Designing an antibody against Cx9C motif-containing protein 4

The starting design is an antibody Fv whose heavy and light loops sit against helices and loops of mitochondrial Cx9C motif-containing protein 4 from Ophiocordyceps australis.

Target: MTKDSPRSDVDAQPPCHPRACAIQNCLVSNNYNEAKCQAAVRALYDCCDAFYERYGNDASTPSCPMASLLQLKMRQLNKQN

Starting design: VH: EVQLVESGGGLVQPGGSLRLSCATSGYDIETHKKHWVRQAPGKGLEWVASIYTVFEAINYNQRFKGRFTISLDKSKRTAYLQMNSLRAEDTAVYYCASEDRNGEYYWGQGTLVTVSS VL: DIQMTQSPSSLSASVGDRVTITCRASQSDDDDDDVFVHWYQQKPGKAPKVLISYASILQSGVPSRFSGSGSGTDFTLTISSLQPEDFATYYCQHEGFFSLTFGQGTKVEIK

Co-folded model of the target and the binder:
Amino acid sequence: MTKDSPRSDVDAQPPCHPRACAIQNCLVSNNYNEAKCQAAVRALYDCCDAFYERYGNDASTPSCPMASLLQLKMRQLNKQN
Amino acid sequence: EVQLVESGGGLVQPGGSLRLSCATSGYDIETHKKHWVRQAPGKGLEWVASIYTVFEAINYNQRFKGRFTISLDKSKRTAYLQMNSLRAEDTAVYYCASEDRNGEYYWGQGTLVTVSS
Amino acid sequence: DIQMTQSPSSLSASVGDRVTITCRASQSDDDDDDVFVHWYQQKPGKAPKVLISYASILQSGVPSRFSGSGSGTDFTLTISSLQPEDFATYYCQHEGFFSLTFGQGTKVEIK
């Protein structure tokens, strides 16, 4: 899994799948302490955002929530900044 | 409207097994996650397991890892909970819950599992 | 794992009272703005019903006397004027990416 360009994983099959795998690997490595894996979750959301930017909000990939749900979750995370 | 119906509960002896089912019916809303949550008599809600169709990933409450297995049959829109090596403390109502693509949660009515000699 | 501790475990109140229930997360790894907390109402023999999502979003069909607030580690459910149908048990729930964590519940009883 690559961590250095999450948006480029839009080209994976299925799109963004390496970012979903990275989250699961992080959870396993950290005894399912999700707090230690928040960066991996943000990387998935960044990839999913790029996926919808490229293919439109009506597209889908098993690795990403629906575009409207993604925006809700990203908006709440971004409120923290 | 989305409806979730749990089934497969019943009386079982300690050490026994049961498989619970959670069938989704009604309006065809793409579900994103399915969860099993249980509630022992007079107690609070306890998360058991989840399956994430978007990520094809499964996670368990560590208390149940090794004894309980969640699975999904997408063609039947049915999630399962296989429970093995049951103990008296597993007596509870088992609820199924789904999250749809908009983040809305739906709960079934629950199915009772009683583990008793 | 995030642990959610509710306070109080139970309370007695009269119709018309303002009721406040709090929920504290054992940790927050964001900058004080984690809002992945939901509030549920449960009546005996019934499945839980979502009242508030994402700390503060009132669900469709839920009366406006219910409100939620908080972020980070401390979350509050408020019932501004308690009604007879509001006597129930209330749960907070943290939504993790791969897990759900419930508070122990708060039983609201008639005084």
């Amino acid at each position: 899994m690559t961590k250095d360009s999450p948006r480029s994983d839009v080209d994976a099959q299925p799109p963004c799948h390496p970012r979903a795998c990275a989250i699961q690997n992080c959870l396993v490595s950290n005894n399912y302490n999700e707090a230690k894996c928040q960066a991996a979750v943000r990387a998935l959301y960044d990839c999913c955002d790029a996926f919808y930017e490229r293919y439109g909000n009506d597209a889908s990939t098993p690795s990403c929530p629906m575009a409207s749900l993604l925006q809700l979750k990203m908006r709440q995370l971004n409120k923290q900044n | 409207e989305v409806q979730l119906v749990e089934s497969g509960g019943g009386l079982v002896q300690p050490g026994g097994s049961l498989r619970l089912s959670c069938a989704t019916s009604g309006y065809d809303i793409e579900t994103h996650k399915k969860h099993w949550v249980r509630q022992a008599p007079g107690k609070g809600l306890e998360w058991v397991a989840s399956i994430y169709t978007v990520f094809e990933a499964i996670n368990y409450n560590q208390r149940f890892k090794g004894r309980f297995t969640i699975s999904l049959d997408k063609s039947k829109r049915t999630a399962y909970l296989q429970m093995n090596s049951l103990r008296a403390e597993d007596t509870a109502v088992y609820y199924c819950a789904s999250e749809d693509r908009n983040g809305e949660y739906y709960w079934g009515q629950g199915t009772l599992v009683t583990v008793s000699s | 794992d995030i642990q959610m501790t509710q306070s109080p475990s139970s309370l007695s109140a009269s119709v018309g009272d303002r009721v406040t229930i709090t929920c504290r997360a054992s940790q927050s790894d964001d900058d004080d703005d984690d809002v992945f907390v939901h509030w549920y109402q449960q009546k005996p023999g019934k499945a839980p019903k979502v009242l508030i999502s994402y700390a503060s979003i009132l669900q469709s069909g839920v009366p406006s006397r219910f409100s939620g607030s908080g972020s980070g580690t401390d979350f509050t459910l408020t019932i501004s004027s308690l009604q007879p149908e509001d006597f129930a048990t209330y749960y907070c729930q943290h939504e993790g990416f791969f897990s759900l964590t419930f508070g122990q519940g708060t039983k609201v009883e008639i005084k």

Light F97 and F98 share a hydrophobic patch around target I23, and their backbones hydrogen-bond to target E34. Light E95 forms a salt bridge with target K73, while the heavy loops cover target A20, Q24 and the P62 to M66 stretch.

Numbering is sequential along each chain, and the parent is the best design so far. Every structure and every gain, loss or tie is computed, not measured.

1. Problem: What do heavy N59L and light D33E, F97Y and F98I do together? Solution: The design ranks worse, and the parent stays. No reliable pose emerges. Altering both phenylalanines on the target I23 patch may be responsible, but no mutation is tested separately.

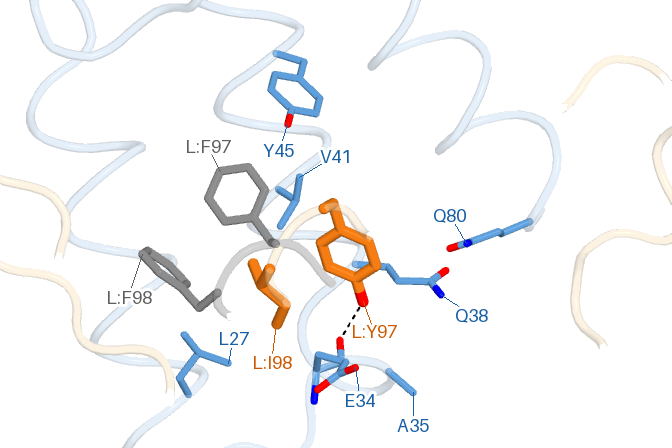
Light F97Y and F98I near target L27, E34, V41 and Y45, with old side chains gray, new ones orange and target residues blue. The close-ups each come from a single predicted structure, whose polar contacts are dashed; the text counts only contacts that most of the models share.

2. Problem: How does light F97R fare alone? Solution: Predicted affinity is lower, and the binder's placement becomes uncertain. The phenylalanine lies against target I23, V41 and Y45, a largely nonpolar surface that probably compensates poorly for stripping water from a charged arginine.

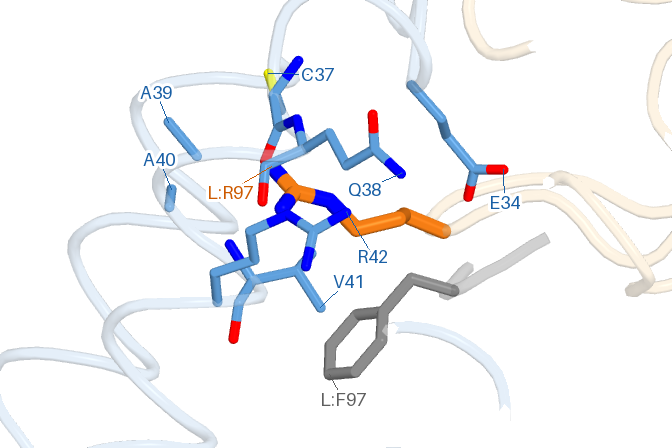
Light F97R laid onto the parent's pose, near target E34, Q38 and V41.

3. Problem: What follows from light F98L, next door? Solution: It ranks better and becomes the parent. Leucine keeps the backbone hydrogen bond to target E34 but gives up the ring's packing against target I23 and L27, so the contacts do not explain the gain.

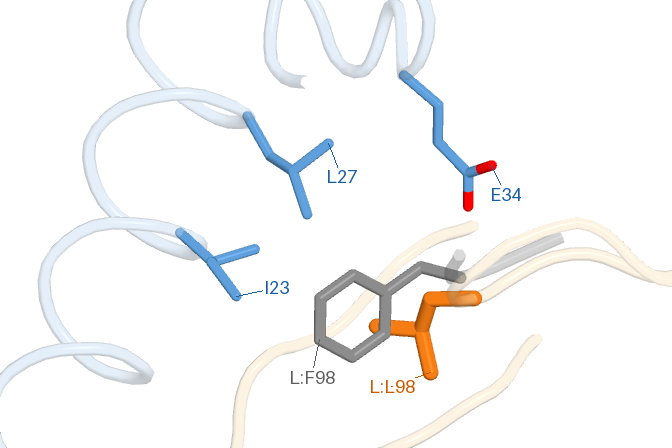
Light F98L beside target I23, L27 and E34.

4. Problem: Does heavy I58A change the ranking? Solution: It ranks about level and is not kept. Either residue hydrogen-bonds to target Q24 through its backbone, which may be why shortening the side chain matters little.

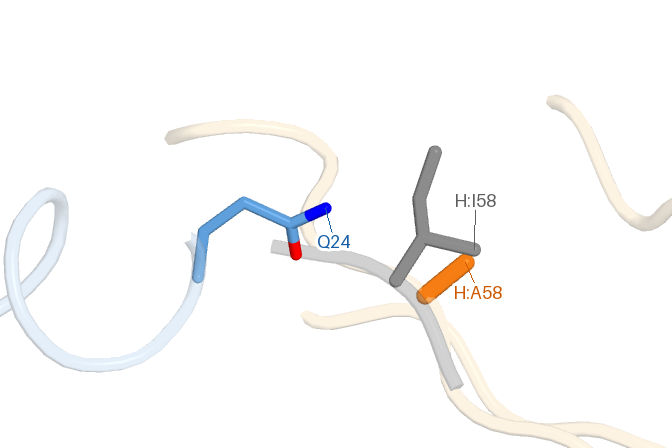
Heavy I58A beside target Q24.

5. Problem: Where do light F36L and G96E take the design? Solution: Computed binding goes up, and both carry forward. Light L36 still touches target K73 and Q76 but leaves L72, while light E96 puts a negative charge near target E34, normally a cost. Elsewhere, heavy E99 gains a salt bridge to target K73, and light D33 and V35 meet target R75, so the benefit may be indirect.

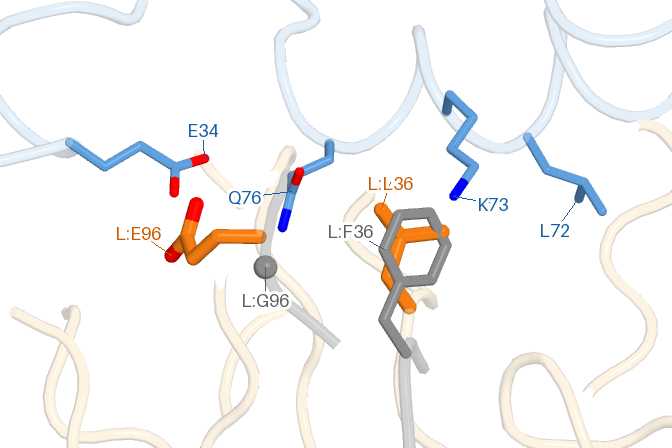
Light F36L and G96E with target E34, L72, K73 and Q76.

6. Problem: How does heavy F55Y perform with light Y54F, H94Q and S99H? Solution: The set scores below the parent. Heavy Y55 adds a hydrogen bond to target S63, and light F54 retains its packing. However, light Q94 loses the hydrogen bond to target Q76, and light H99 bonds to target E34 by backbone instead of side chain. These losses may outweigh the additions.

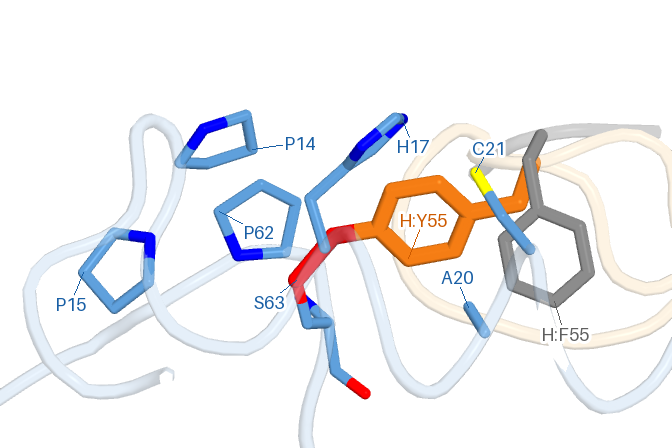
Heavy F55Y among target P14, H17, A20 and S63.

7. Problem: What about heavy Y52F and F55V with light D34E and S99T? Solution: This design ranks far better and is the new parent. Heavy F52 trades a hydrogen bond to the target S63 backbone for packing against target A20, L44 and S63. Heavy V55 keeps target A20 and exchanges H17 for C21, while light E34 shifts from target Q76 to K79. Light T99 holds target E34 by both backbone and side chain, a plausible contributor, although the credit cannot be divided.

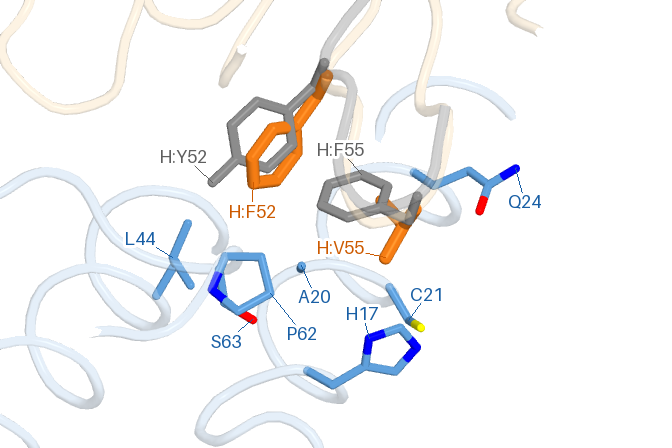
Heavy Y52F and F55V with target A20, C21, L44 and S63.

8. Problem: What is the effect of light F97V? Solution: Predicted affinity is far lower. Valine preserves the backbone bond to target E34 and contact with V41, but no longer reaches target I23, L44 or Y45. Being hydrophobic is apparently insufficient without the ring's size.

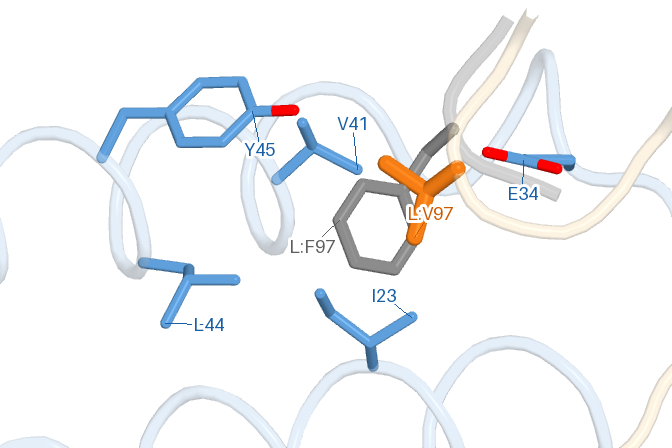
Light F97V facing target I23, V41, L44 and Y45.

9. Problem: How does heavy V55A compare with the parent? Solution: The two score about the same, so valine stays. Alanine also rests against target A20 and C21, suggesting that a small nonpolar group is enough for this helix surface.

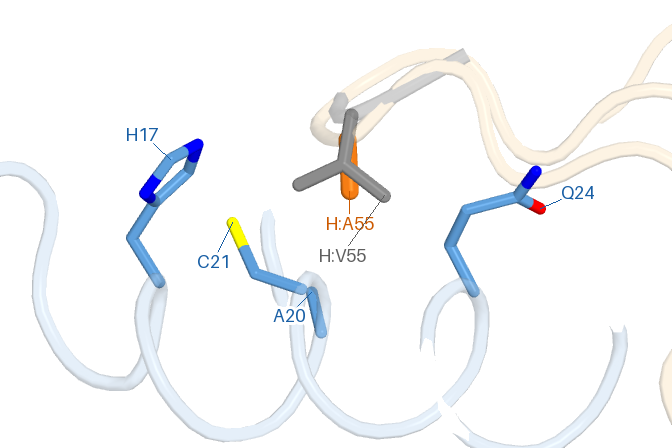
Heavy V55A beside target A20 and C21.

10. Problem: What happens with the charge changes heavy N102E and light D33K? Solution: Computed binding is essentially unchanged, and neither is kept. Heavy E102 maintains contact with target M66, and light K33 meets target Q38 where aspartate only grazed Q80. Neither forms a salt bridge, which may explain the indifference to charge.

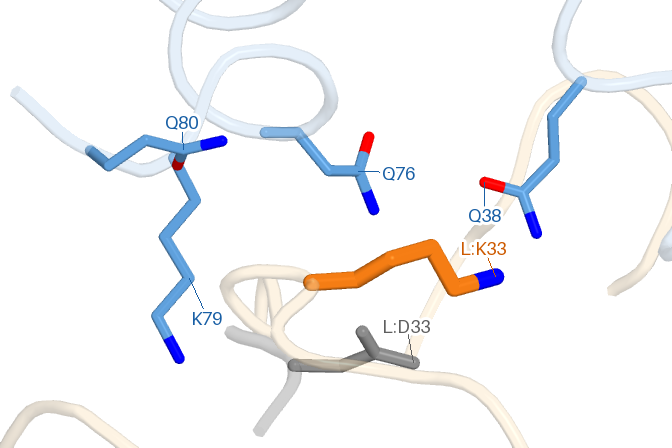
Light D33K near target Q38, Q76, K79 and Q80.

11. Problem: Where does heavy F52L rank? Solution: It roughly ties with the parent, which stays. Phenylalanine contacts target A20, L44 and S63, whereas leucine merely brushes A20. That ring packing seems to contribute less than its appearance suggests.

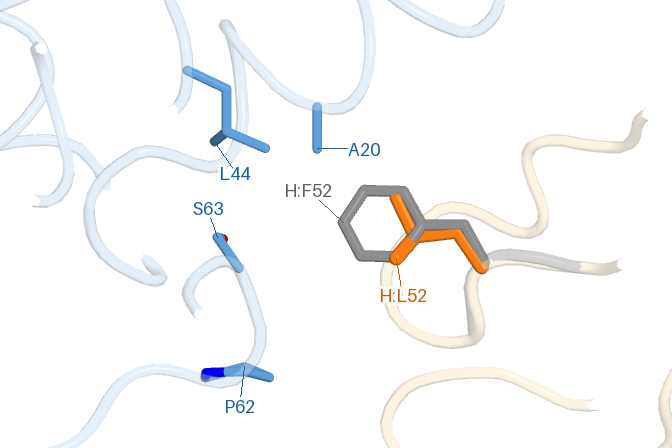
Heavy F52L near target A20, L44 and S63.

12. Problem: What comes of heavy F52W, V54L and R101M with light L98N? Solution: The calculation strongly disfavors them, and the pose shifts. Heavy R101 hydrogen-bonds to target Y52 and the backbone of T61, C64 and M66; methionine, lacking arginine's side-chain donors, just touches target P62. Heavy L54 moves from target P62 and S63 to H17, while heavy W52 and light N98 retain their contacts. Losing the arginine network is a likely cost, though it is not isolated.

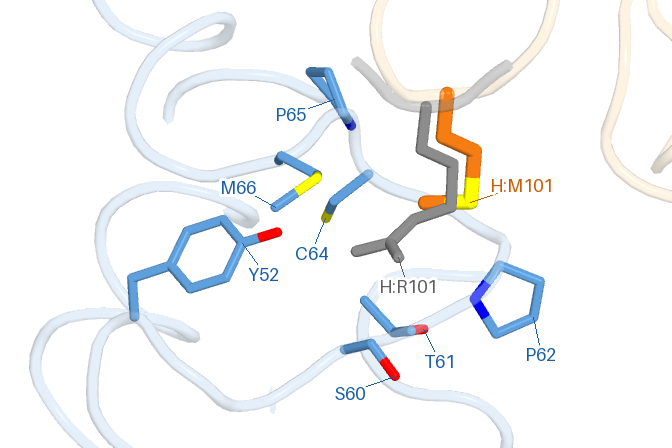
Heavy R101M with target Y52, T61, P62, C64 and M66.

13. Problem: How do heavy V54A and I58P fare alongside light I57N and T99P? Solution: They rank far worse, with no dependable pose. In the parent, heavy V54 covers target P62 and S63, and both isoleucines are peripheral. Proline has neither the backbone NH nor the hydroxyl of light T99, so disrupted bonding to target E34 is one possible cause.

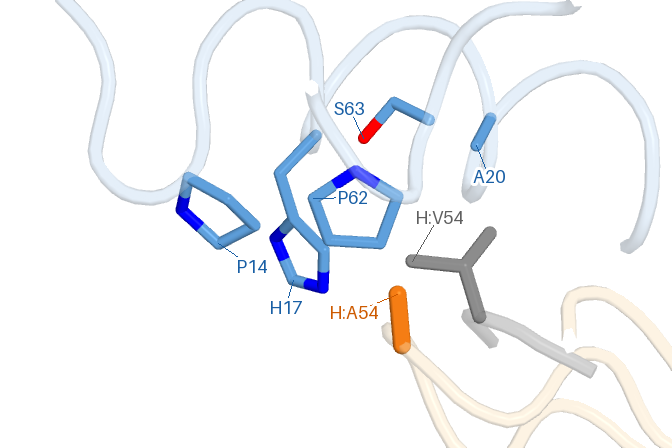
Heavy V54A near target H17, P62 and S63.

14. Problem: What results from pairing heavy F52Y with light Y54F? Solution: Predicted affinity holds about steady, and the parent is retained. Heavy Y52 recovers its bond to the target S63 backbone but loses L44, and light F54 still lies on target L69 and L72. Neither hydroxyl looks decisive, which suggests that design 7 owes its gain mainly to its other mutations.

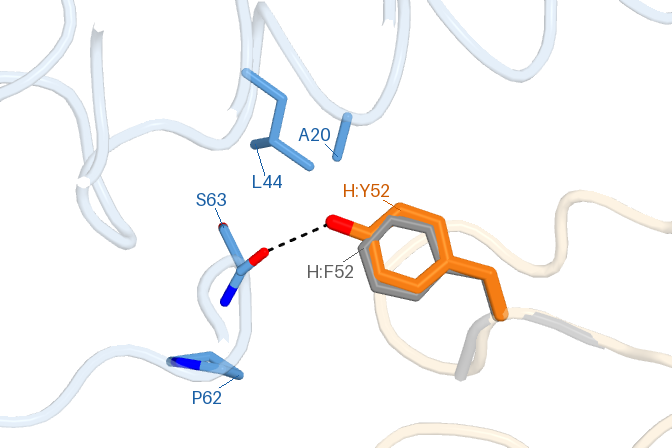
Heavy F52Y beside target A20, L44 and S63.

15. Problem: What does heavy F52G do together with light L36N, E95L and L98I? Solution: Computed binding goes down sharply, and the complex cannot be placed with confidence. Glycine removes the ring facing target A20 and L44, and light L95 cannot form the salt bridge to target K73. Light L36 has only marginal contact to lose, but branching at light I98 could disturb the backbone that meets target E34. The cause remains unresolved.

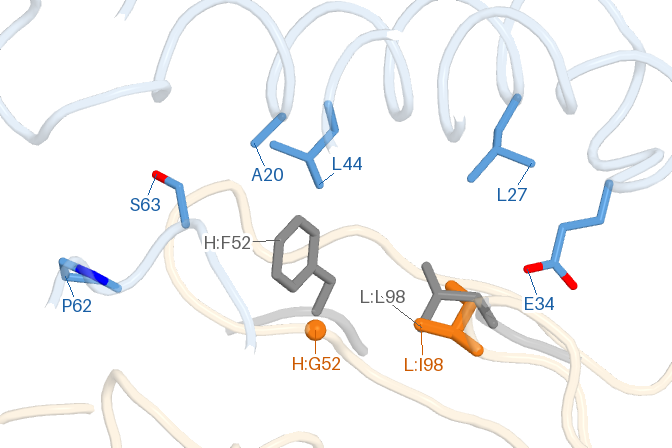
Heavy F52G and light L98I with target A20, L27, E34 and L44.

16. Problem: How does light L98N score by itself? Solution: It scores far below the parent and yields no trustworthy pose. Leucine's only steady contact is a backbone bond to target E34, so contacts offer little explanation; its nonpolar side chain may help seat the loop. This mutation could also account for much of the drop in design 12.

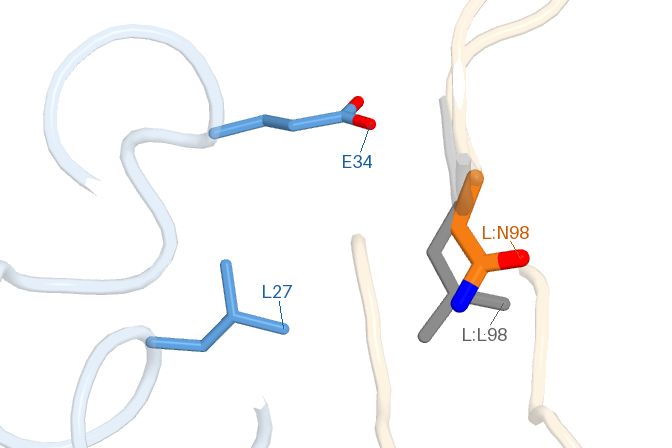
Light L98N near target L27 and E34.

17. Problem: What do heavy H32Y and I58P bring with light D31G and D32G? Solution: The design is favored by the calculation and becomes the parent. Where histidine touched only target C64, heavy Y32 spans S63 to P65 and hydrogen-bonds to the S63 backbone. Heavy P58 and the light glycines scarcely meet the target, making tyrosine the likeliest, though unproven, contributor. The gain comes despite light E95 losing its salt bridge to target K73.

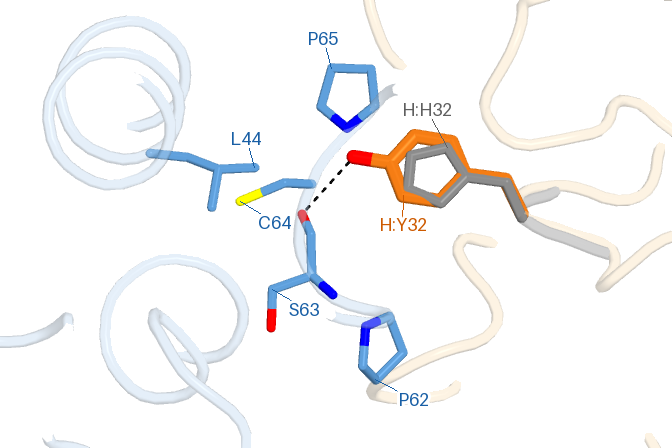
Heavy H32Y beside target S63, C64 and P65.

18. Problem: Where does heavy V54I with light D30N, E96D and F97N land? Solution: It ranks far worse and is discarded. Heavy I54 stays on target P62, light D96 sits clear of target E34, and light N30 loses the bond to target Q38. Light N97 gains hydrogen bonds to target Y45 and Q76 but leaves I23 and L44, and light residues 97 to 99 lose their backbone bonds to target E34. New polar contacts apparently cannot replace this anchor.

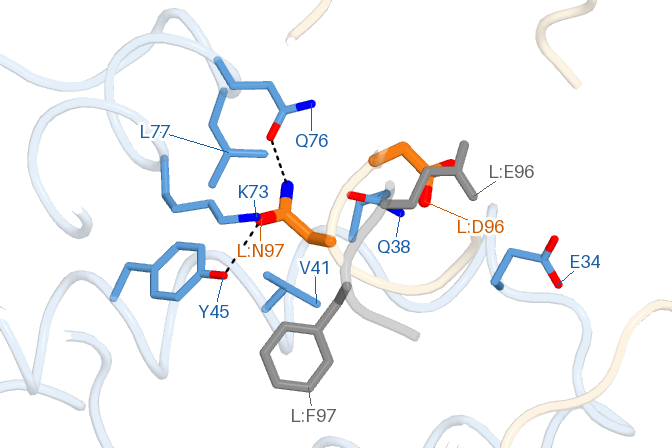
Light F97N and E96D with target E34, Q38, V41, Y45 and Q76.

The best overall is design 17, which ranks far better than the start and has a confidently predicted interface. It carries heavy H32Y, Y52F, F55V and I58P, and light D31G, D32G, D34E, F36L, G96E, F98L and S99T.

Final design: VH: EVQLVESGGGLVQPGGSLRLSCATSGYDIETYKKHWVRQAPGKGLEWVASIFTVVEAPNYNQRFKGRFTISLDKSKRTAYLQMNSLRAEDTAVYYCASEDRNGEYYWGQGTLVTVSS VL: DIQMTQSPSSLSASVGDRVTITCRASQSDDGGDEVLVHWYQQKPGKAPKVLISYASILQSGVPSRFSGSGSGTDFTLTISSLQPEDFATYYCQHEEFLTLTFGQGTKVEIK

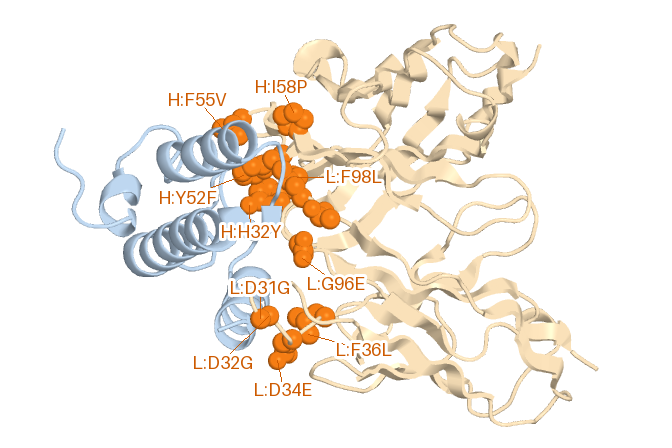
The final complex, with the target pale blue, the binder pale orange and side chains that differ from the start as orange spheres.

On the light chain, the predictions favor phenylalanine at 97, filling the patch of target I23, V41, L44 and Y45, and leucine at 98. These preferences have the firmest support, from single mutations. Light T99, supported only in combination, completes the hydrogen bonding around target E34.

On the heavy chain, the favored design holds the target's S60 to M66 loop with Y32 and R101, large side chains that both pack and hydrogen-bond to its backbone, though neither is tested alone. Heavy 55 accepts valine or alanine, and heavy 52 accepts phenylalanine, leucine or tyrosine. The predictions argue against small or charged residues at light 97, asparagine at light 98, and combinations that disturb this loop's backbone bonds to target E34.